Worked Example: Redesigning a Minibinder for the Repressor ArsD

The target is ArsD, the arsenical resistance operon trans-acting repressor from Moorella; the chain used here may be only one domain of it.

Target sequence: MAKVKVEIYDYPSSGGGCGCGCGGGAAMTTAAIKKQVGELQQQLEEKFAGQAEAVYIDLRAVPRDQVPSELRALTNGPYPAPLVVVDGTPRYAGDIPCEEIIKEVGNILA

Starting binder sequence, a 73-residue minibinder: NSPEEREERVRRFWEAFQELMRMFAEAKRRGDRRLVREIRRRLRELEERAEEKLPFLARYMMRKARRLERELN

Here is the predicted structure of the unmutated complex.
């Protein structure tokens, strides 16, 4: 059974801020990312009944040759986490827009 | 064309964006309105190029620039 995968890549910081203050705006924490992935997975199951799934991925735990080359380029400097990859193609950075992701998954499955 | 060429293109684009954002924040902090407008124009041009090759970054760039603009208002 072929499923459409939505992969959400996180690059967790080492648990604390760098001490340079709260820099320009609310980056998603790892906890918030994981919670939103769970919500997205629930919505995908309700709409597509096992034809789609969402997966949380810690980029630092992935072997280098399994990391998409475009994502590797972004580890130089502040990482724009989370990175959302829909069906193998990077689509979003910095947030998880559930309604847009669900629309795209529906278009792929149609 | 090759994976290495795509990776290097992404890297250069990302570095250019980060440099423009740093310059933008500094220009806004100084109140240098002319420089702010020039950098904003360059950010739009970089975003337009990204939409062809790196659309996921173009959206992030726009949100980041707007948030910075609000915080320095």
């Amino acid at each position: 059974m072929a499923k459409v995968k939505v992969e959400i890549y996180d690059y967790p910081s080492s648990g604390g801020g760098c001490g340079c203050g709260c820099g320009g705006g609310a980056a998603m924490t790892t906890a918030a990312i994981k919670k939103q992935v769970g919500e997205l997975q629930q919505q995908l199951e309700e709409k597509f009944a096992g034809q789609a799934e969402a997966v949380y991925i810690d980029l630092r735990a992935v072997p280098r040759d399994q990391v998409p080359s475009e994502l590797r380029a972004l580890t130089n400097g502040p990482y724009p986490a989370p990175l959302v990859v829909v069906d193998g193609t990077p689509r979003y950075a910095g947030d998880i827009p559930c309604e847009e992701i669900i629309k795209e998954v529906g278009n792929i499955l149609a | 064309n090759s994976p290495e060429e795509r990776e290097e293109r992404v890297r250069r684009f990302w570095e250019a964006f980060q440099e423009l954002m740093r310059m933008f924040a500094e220009a806004k902090r100084r109140g240098d309105r002319r420089l702010v407008r020039e950098i904003r124009r360059r950010l739009r041009e970089l975003e337009e190029r990204a939409e062809e090759k790196l659309p996921f970054l173009a959206r992030y760039m726009m949100r980041k620039a707007r948030r910075l603009e609000r915080e320095l208002n």

Every structure and every binding outcome below is computed, not measured, and any of them could be mistaken.

1. The first design carries two substitutions in the binder's helix 1, R6Y and W14L. In the parent, here the starting binder, R6 only grazes the target's helix residues S69 and E70, while W14 lies against the loop residues L74 and P80. It would seem that R6Y with W14L leaves predicted affinity for the target far lower, so the parent is kept. The model gives no pose firm enough to show new contacts. Leucine is nonpolar like tryptophan but smaller and not aromatic, so lost surface at W14 may contribute, though the pair cannot be separated.

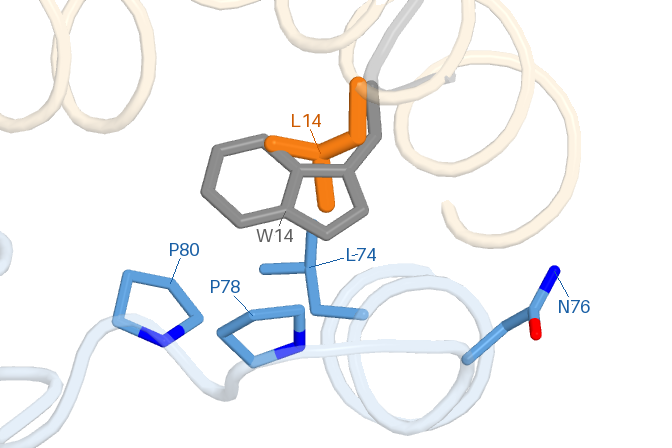
W14L laid onto the parent's pose, with the old side chain gray, the new one orange and the target's L74, N76, P78 and P80 blue. Each close-up shows one of several predicted models, with close polar atoms joined by dashes; the text counts only contacts that most of the models share.

2. The next design makes one substitution in helix 3, Y60N. The parent's Y60 rests on the target's P80 and G94, both in loops, and on A93 in a strand. The model suggests that Y60N leaves predicted affinity for the target much lower than before, and the parent stands. No trustworthy pose emerges for N60. A likely reason is that asparagine, small and polar, cannot replace the broad aromatic surface that tyrosine lays over this mostly nonpolar patch.

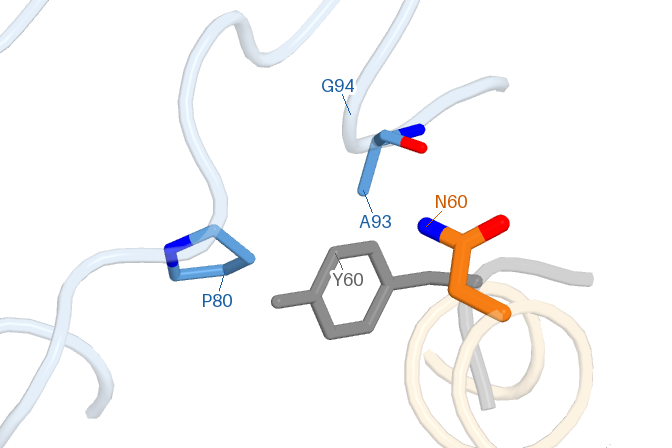
Y60N laid onto the parent's pose, beside the target's P80, A93 and G94.

3. Two substitutions in helix 3 come together here, F56Q and E71R. The parent's F56 covers the target's L74, L83, P90, R91 and Y92, mostly strand residues; E71, near the end of the binder, just brushes the loop glycines G24 and G25. After F56Q and E71R, the binder is predicted to bind far more loosely, and the parent is retained. The new contacts cannot be read with confidence. Putting a polar glutamine where an aromatic ring met leucines and a proline probably hurts, but E71R may share the blame.

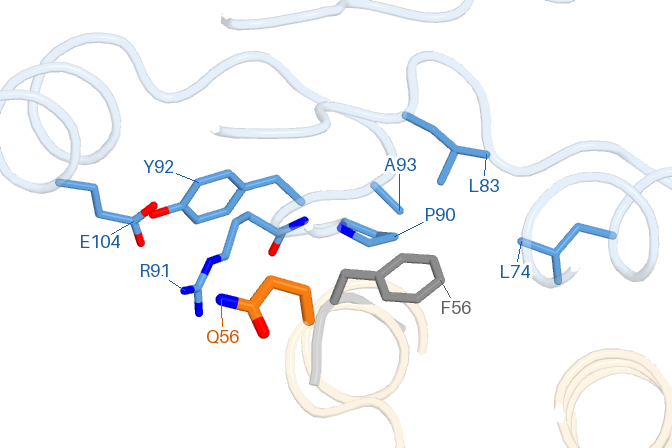
F56Q laid onto the parent's pose, with the target's L74, L83, P90, R91, Y92, A93 and E104.

4. This design tests E7I in helix 1. In the parent, E7 sits against S69 and A73 on the target's helix. Here is the call for E7I: binding is predicted to be down, and steeply. The parent remains in place. The predicted complex is too uncertain to assign contacts to I7. Isoleucine gives up both the charge and the polarity of glutamate, which may suit a site beside a serine, with the target's charged R72 close by, rather poorly.

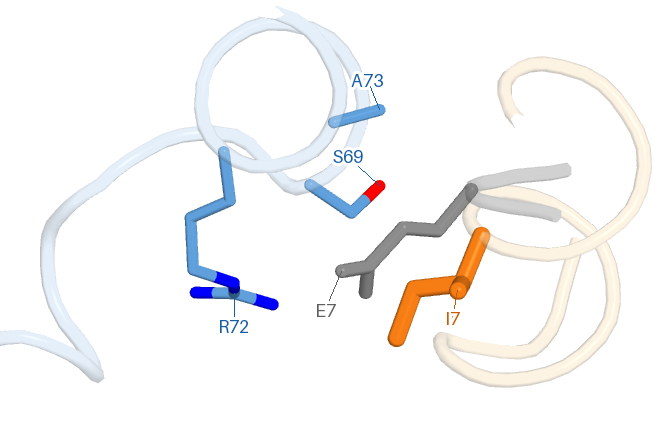
E7I laid onto the parent's pose, near the target's S69, R72 and A73.

5. Two helix 1 substitutions are combined, E7D and E15A. The parent's E7 again touches S69 and A73, and its E15 makes a hydrogen bond to the target's loop residue N76. It would seem that E7D with E15A leaves predicted affinity for the target lower, so the parent carries on. No dependable pose is available for either new residue. Aspartate keeps the charge on a shorter side chain, and alanine cannot make the side-chain hydrogen bond to N76; either change could account for the loss.

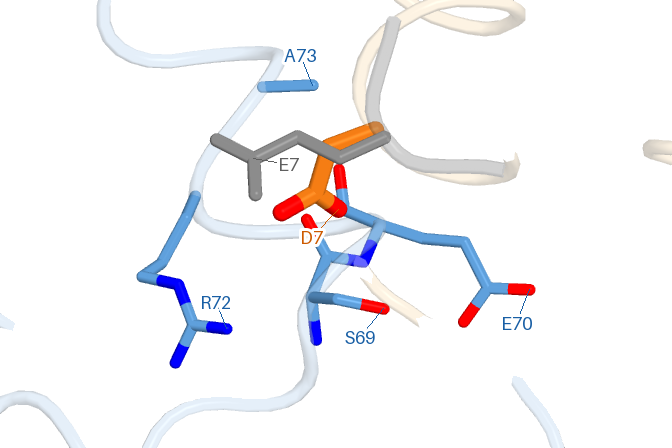
E7D laid onto the parent's pose, with the target's S69, E70, R72 and A73.

6. Helix 1 changes at two places again, with R11E and E15Q. In the parent, R11 makes only slight contact with A73, and E15 holds its hydrogen bond to N76. The model suggests that R11E with E15Q leaves predicted affinity for the target about where it was, and the parent is not replaced. E11 now lightly touches both A73 and N76, while Q15 keeps no lasting contact with the target. Losing the bond to N76 therefore carries no visible net cost here, although a small gain from E11 could be hiding one.

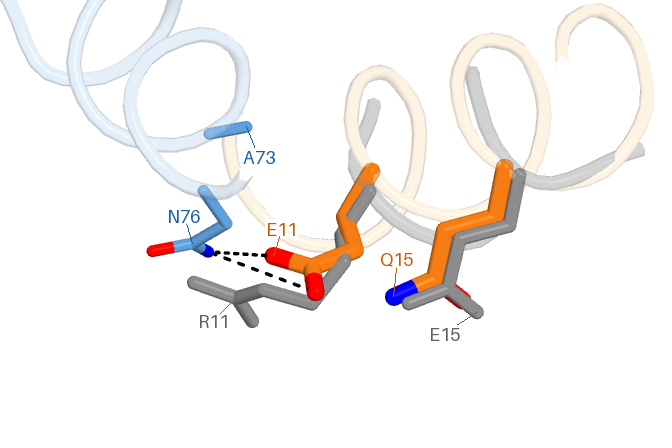
R11E and E15Q near the target's A73 and N76.

7. The substitutions are Q18M in helix 1 and Y60R in helix 3. The parent's Q18 skims the loop residues N76, G77 and P78, and its Y60 lies on P80, A93 and G94. After Q18M and Y60R, the binder is predicted to bind much more loosely; the parent is unchanged. The model cannot place either new side chain reliably. Arginine is long but charged and not aromatic, so it is probably a poor stand-in for tyrosine on this patch, as the smaller asparagine also seemed to be. The part played by Q18M is unknown.

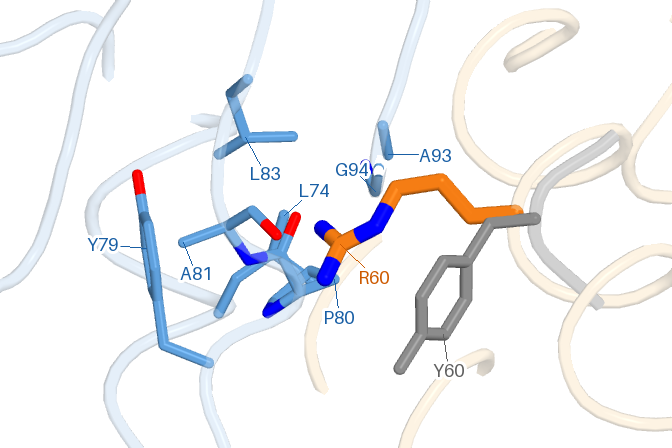
Y60R laid onto the parent's pose, with the target's L74, Y79, P80, A81, L83, A93 and G94.

8. A single substitution, L57V, trims a helix 3 side chain. In the parent, L57 nestles against the target's L74. Here is the call for L57V: binding is predicted to be down by a wide margin, and the parent holds its place. The contacts of V57 stay unresolved. Valine is still nonpolar but smaller, so it may fill the space beside L74 less well, though so large a drop is more than this one contact explains.

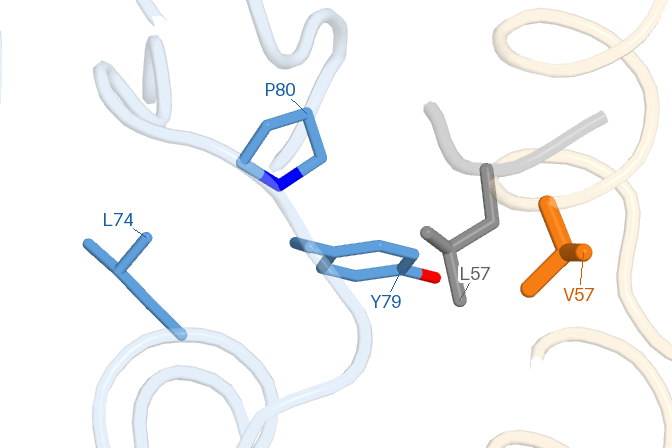
L57V near the target's L74, Y79 and P80.

9. The same position now receives a charge, L57E. The parent is the same, with L57 against L74. It would seem that L57E leaves predicted affinity for the target lower, though the fall is smaller than for L57V. The parent is kept. No contact can be credited to E57 with confidence. A charged side chain is an unlikely partner for a leucine, but the contacts do not explain why it should fare less badly than valine.

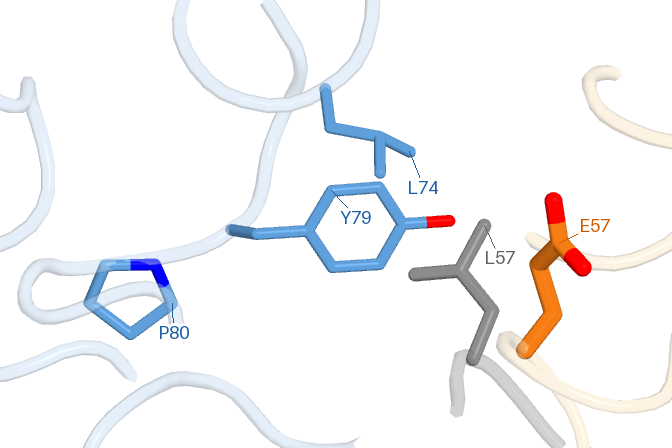
L57E near the target's L74, Y79 and P80.

10. E71K reverses a charge near the end of helix 3. The parent's E71 has only a faint contact with the target's loop glycines G24 and G25. The model suggests that E71K leaves predicted affinity for the target lower than before, and the parent stays. The pose is too unsure to show where K71 goes. Such a slight contact does not explain the loss; one possibility is that another positive charge is unwelcome in a stretch of the binder already rich in arginine.

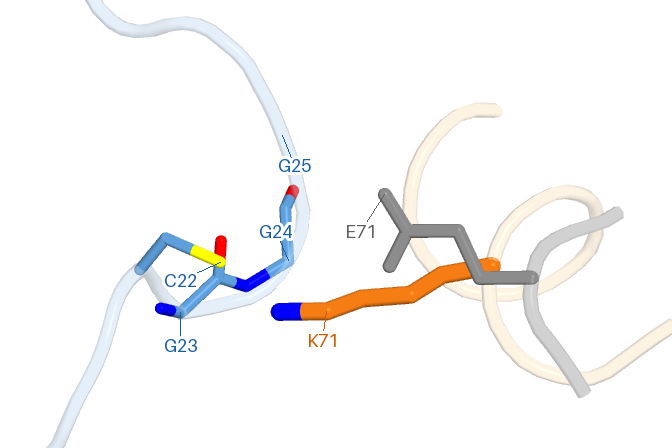
E71K laid onto the parent's pose, near the target's C22, G23, G24 and G25.

11. Position 15 is revisited alone with E15D. The parent's E15 hydrogen-bonds to N76. After E15D, the binder is predicted to bind tighter, and this design becomes the new parent. D15 keeps the hydrogen bond to N76, and two neighbors gain contacts: R6 now lies against E70, and W14 against N76. Aspartate has the same charge on a shorter side chain, which may let helix 1 sit more favorably here.

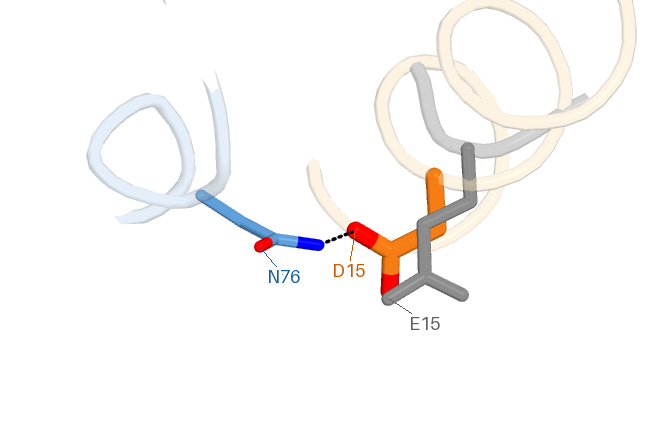
E15D beside the target's N76.

12. With D15 in place, L57A shortens the helix 3 leucine further. In this parent, L57 still lies against L74. Here is the call for L57A: binding is predicted to be far down, so the parent with D15 continues. The model offers no settled contacts for A57. Alanine is nonpolar but much smaller than leucine, so lost nonpolar surface is again a reasonable suspect.

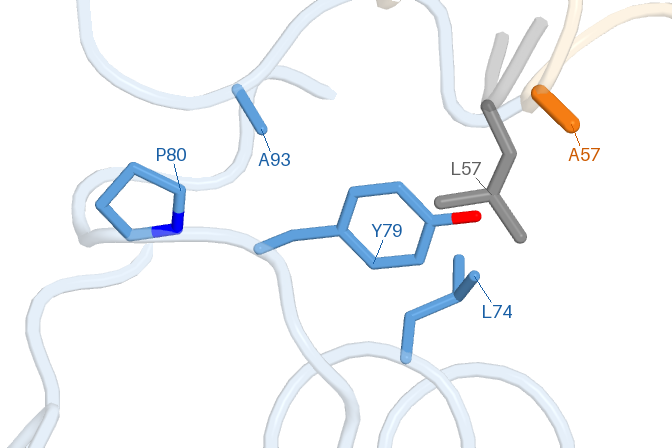
L57A near the target's L74, Y79, P80 and A93.

13. W14H replaces one aromatic side chain in helix 1 with another. The parent's W14 covers L74, N76 and P80, and its side chain also hydrogen-bonds to the backbone of N76. It would seem that W14H leaves predicted affinity for the target far lower; the parent is retained. The interface cannot be modelled securely with H14. Histidine is aromatic but smaller and more polar, so it probably covers this loop less fully than tryptophan.

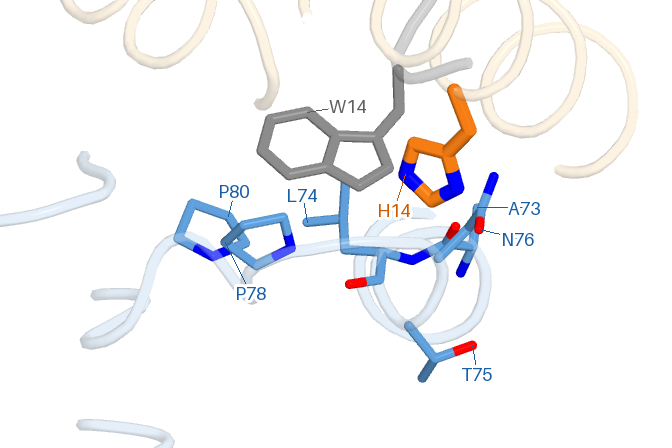
W14H laid onto the parent's pose, with the target's A73, L74, T75, N76, P78 and P80.

14. This design joins E7D in helix 1 with R67A in helix 3. In the current parent, E7 touches S69 and A73 and forms a salt bridge with the target's R72, while R67 barely meets the loop residue A26. The model suggests that E7D with R67A leaves predicted affinity for the target much lower than before, and the parent is not displaced. Neither new residue has a dependable position. The shorter aspartate may reach R72 less well despite its charge, but R67A could also contribute.

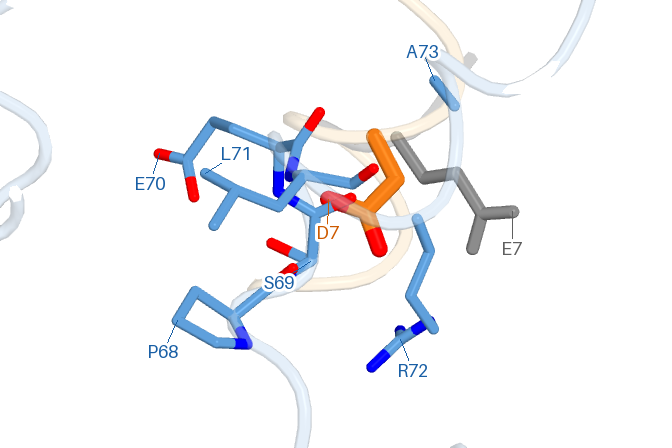
E7D laid onto the parent's pose, with the target's P68, S69, E70, L71, R72 and A73.

15. Both substitutions fall in helix 2, V36A and E51M, and neither V36 nor E51 has a lasting contact with the target in the parent. After V36A and E51M, the binder is predicted to bind tighter, and the design becomes the new parent. A36 and M51 also stay clear of the target. Elsewhere, R67 gains contact with G25, while F56 loses its contact with E70 and a backbone hydrogen bond with A93, and R59 loses a salt bridge with D95. These contacts do not explain the gain, and the two substitutions cannot be told apart.

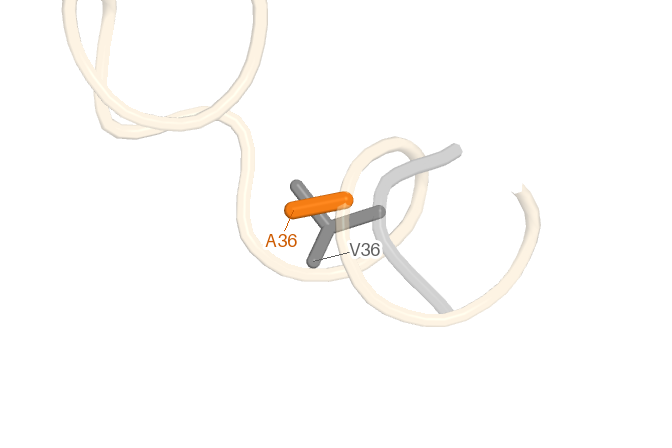
V36A in helix 2, with no target residue close enough to be drawn.

16. F56W enlarges an aromatic side chain in helix 3. In the parent, F56 lies over the strand residues L83, P90, R91 and Y92. Here is the call for F56W: binding is predicted to be up, and this design replaces the parent. W56 covers L74, L83, P90, R91 and A93, though no longer Y92. Two contacts disappear, the salt bridge from R6 to E70 and the packing of L57 on L74. The larger aromatic surface of tryptophan plausibly outweighs those losses.

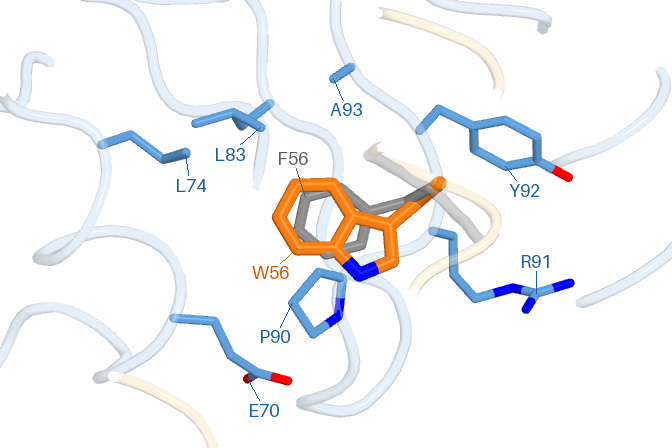
F56W with the target's E70, L74, L83, P90, R91, Y92 and A93.

The best design overall is this last one, which carries E15D, V36A, E51M and F56W and is predicted to bind far better than the starting binder.

Final binder sequence: NSPEEREERVRRFWDAFQELMRMFAEAKRRGDRRLAREIRRRLRELEERAMEKLPWLARYMMRKARRLERELN

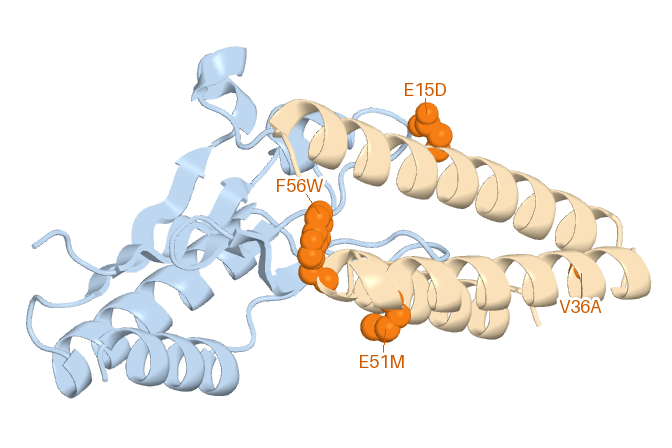
The whole final complex, with the target pale blue, the binder pale orange and the side chains that differ from the start shown as orange spheres.

What the predictions favor for this target is a binder that sets large aromatic side chains on its nonpolar surface. Position 56 should be aromatic, with tryptophan preferred to phenylalanine over L74, L83, P90, R91 and A93. Position 14 should stay tryptophan, since histidine fares far worse and leucine does too, though only alongside R6Y. Position 60 should stay tyrosine against P80, A93 and G94; asparagine alone is costly, and arginine, seen only with Q18M, looks no better.

Position 57 favors leucine. Valine, alanine and glutamate all lower predicted binding, even though the final design no longer shows L57 packing on L74, so its role may not be direct contact alone.

Facing the target's helix, position 7 favors glutamate, which meets S69 and A73 and pairs with R72. Isoleucine is poor there, and aspartate is doubtful because it was only seen with other substitutions. Position 15 favors aspartate beside N76, yet the neutral result for E15Q with R11E warns against treating that hydrogen bond as essential. At position 71, a positive charge is best avoided: lysine alone lowers predicted binding. Finally, V36A with E51M suggests that residues away from the interface can matter, for reasons the contacts leave open.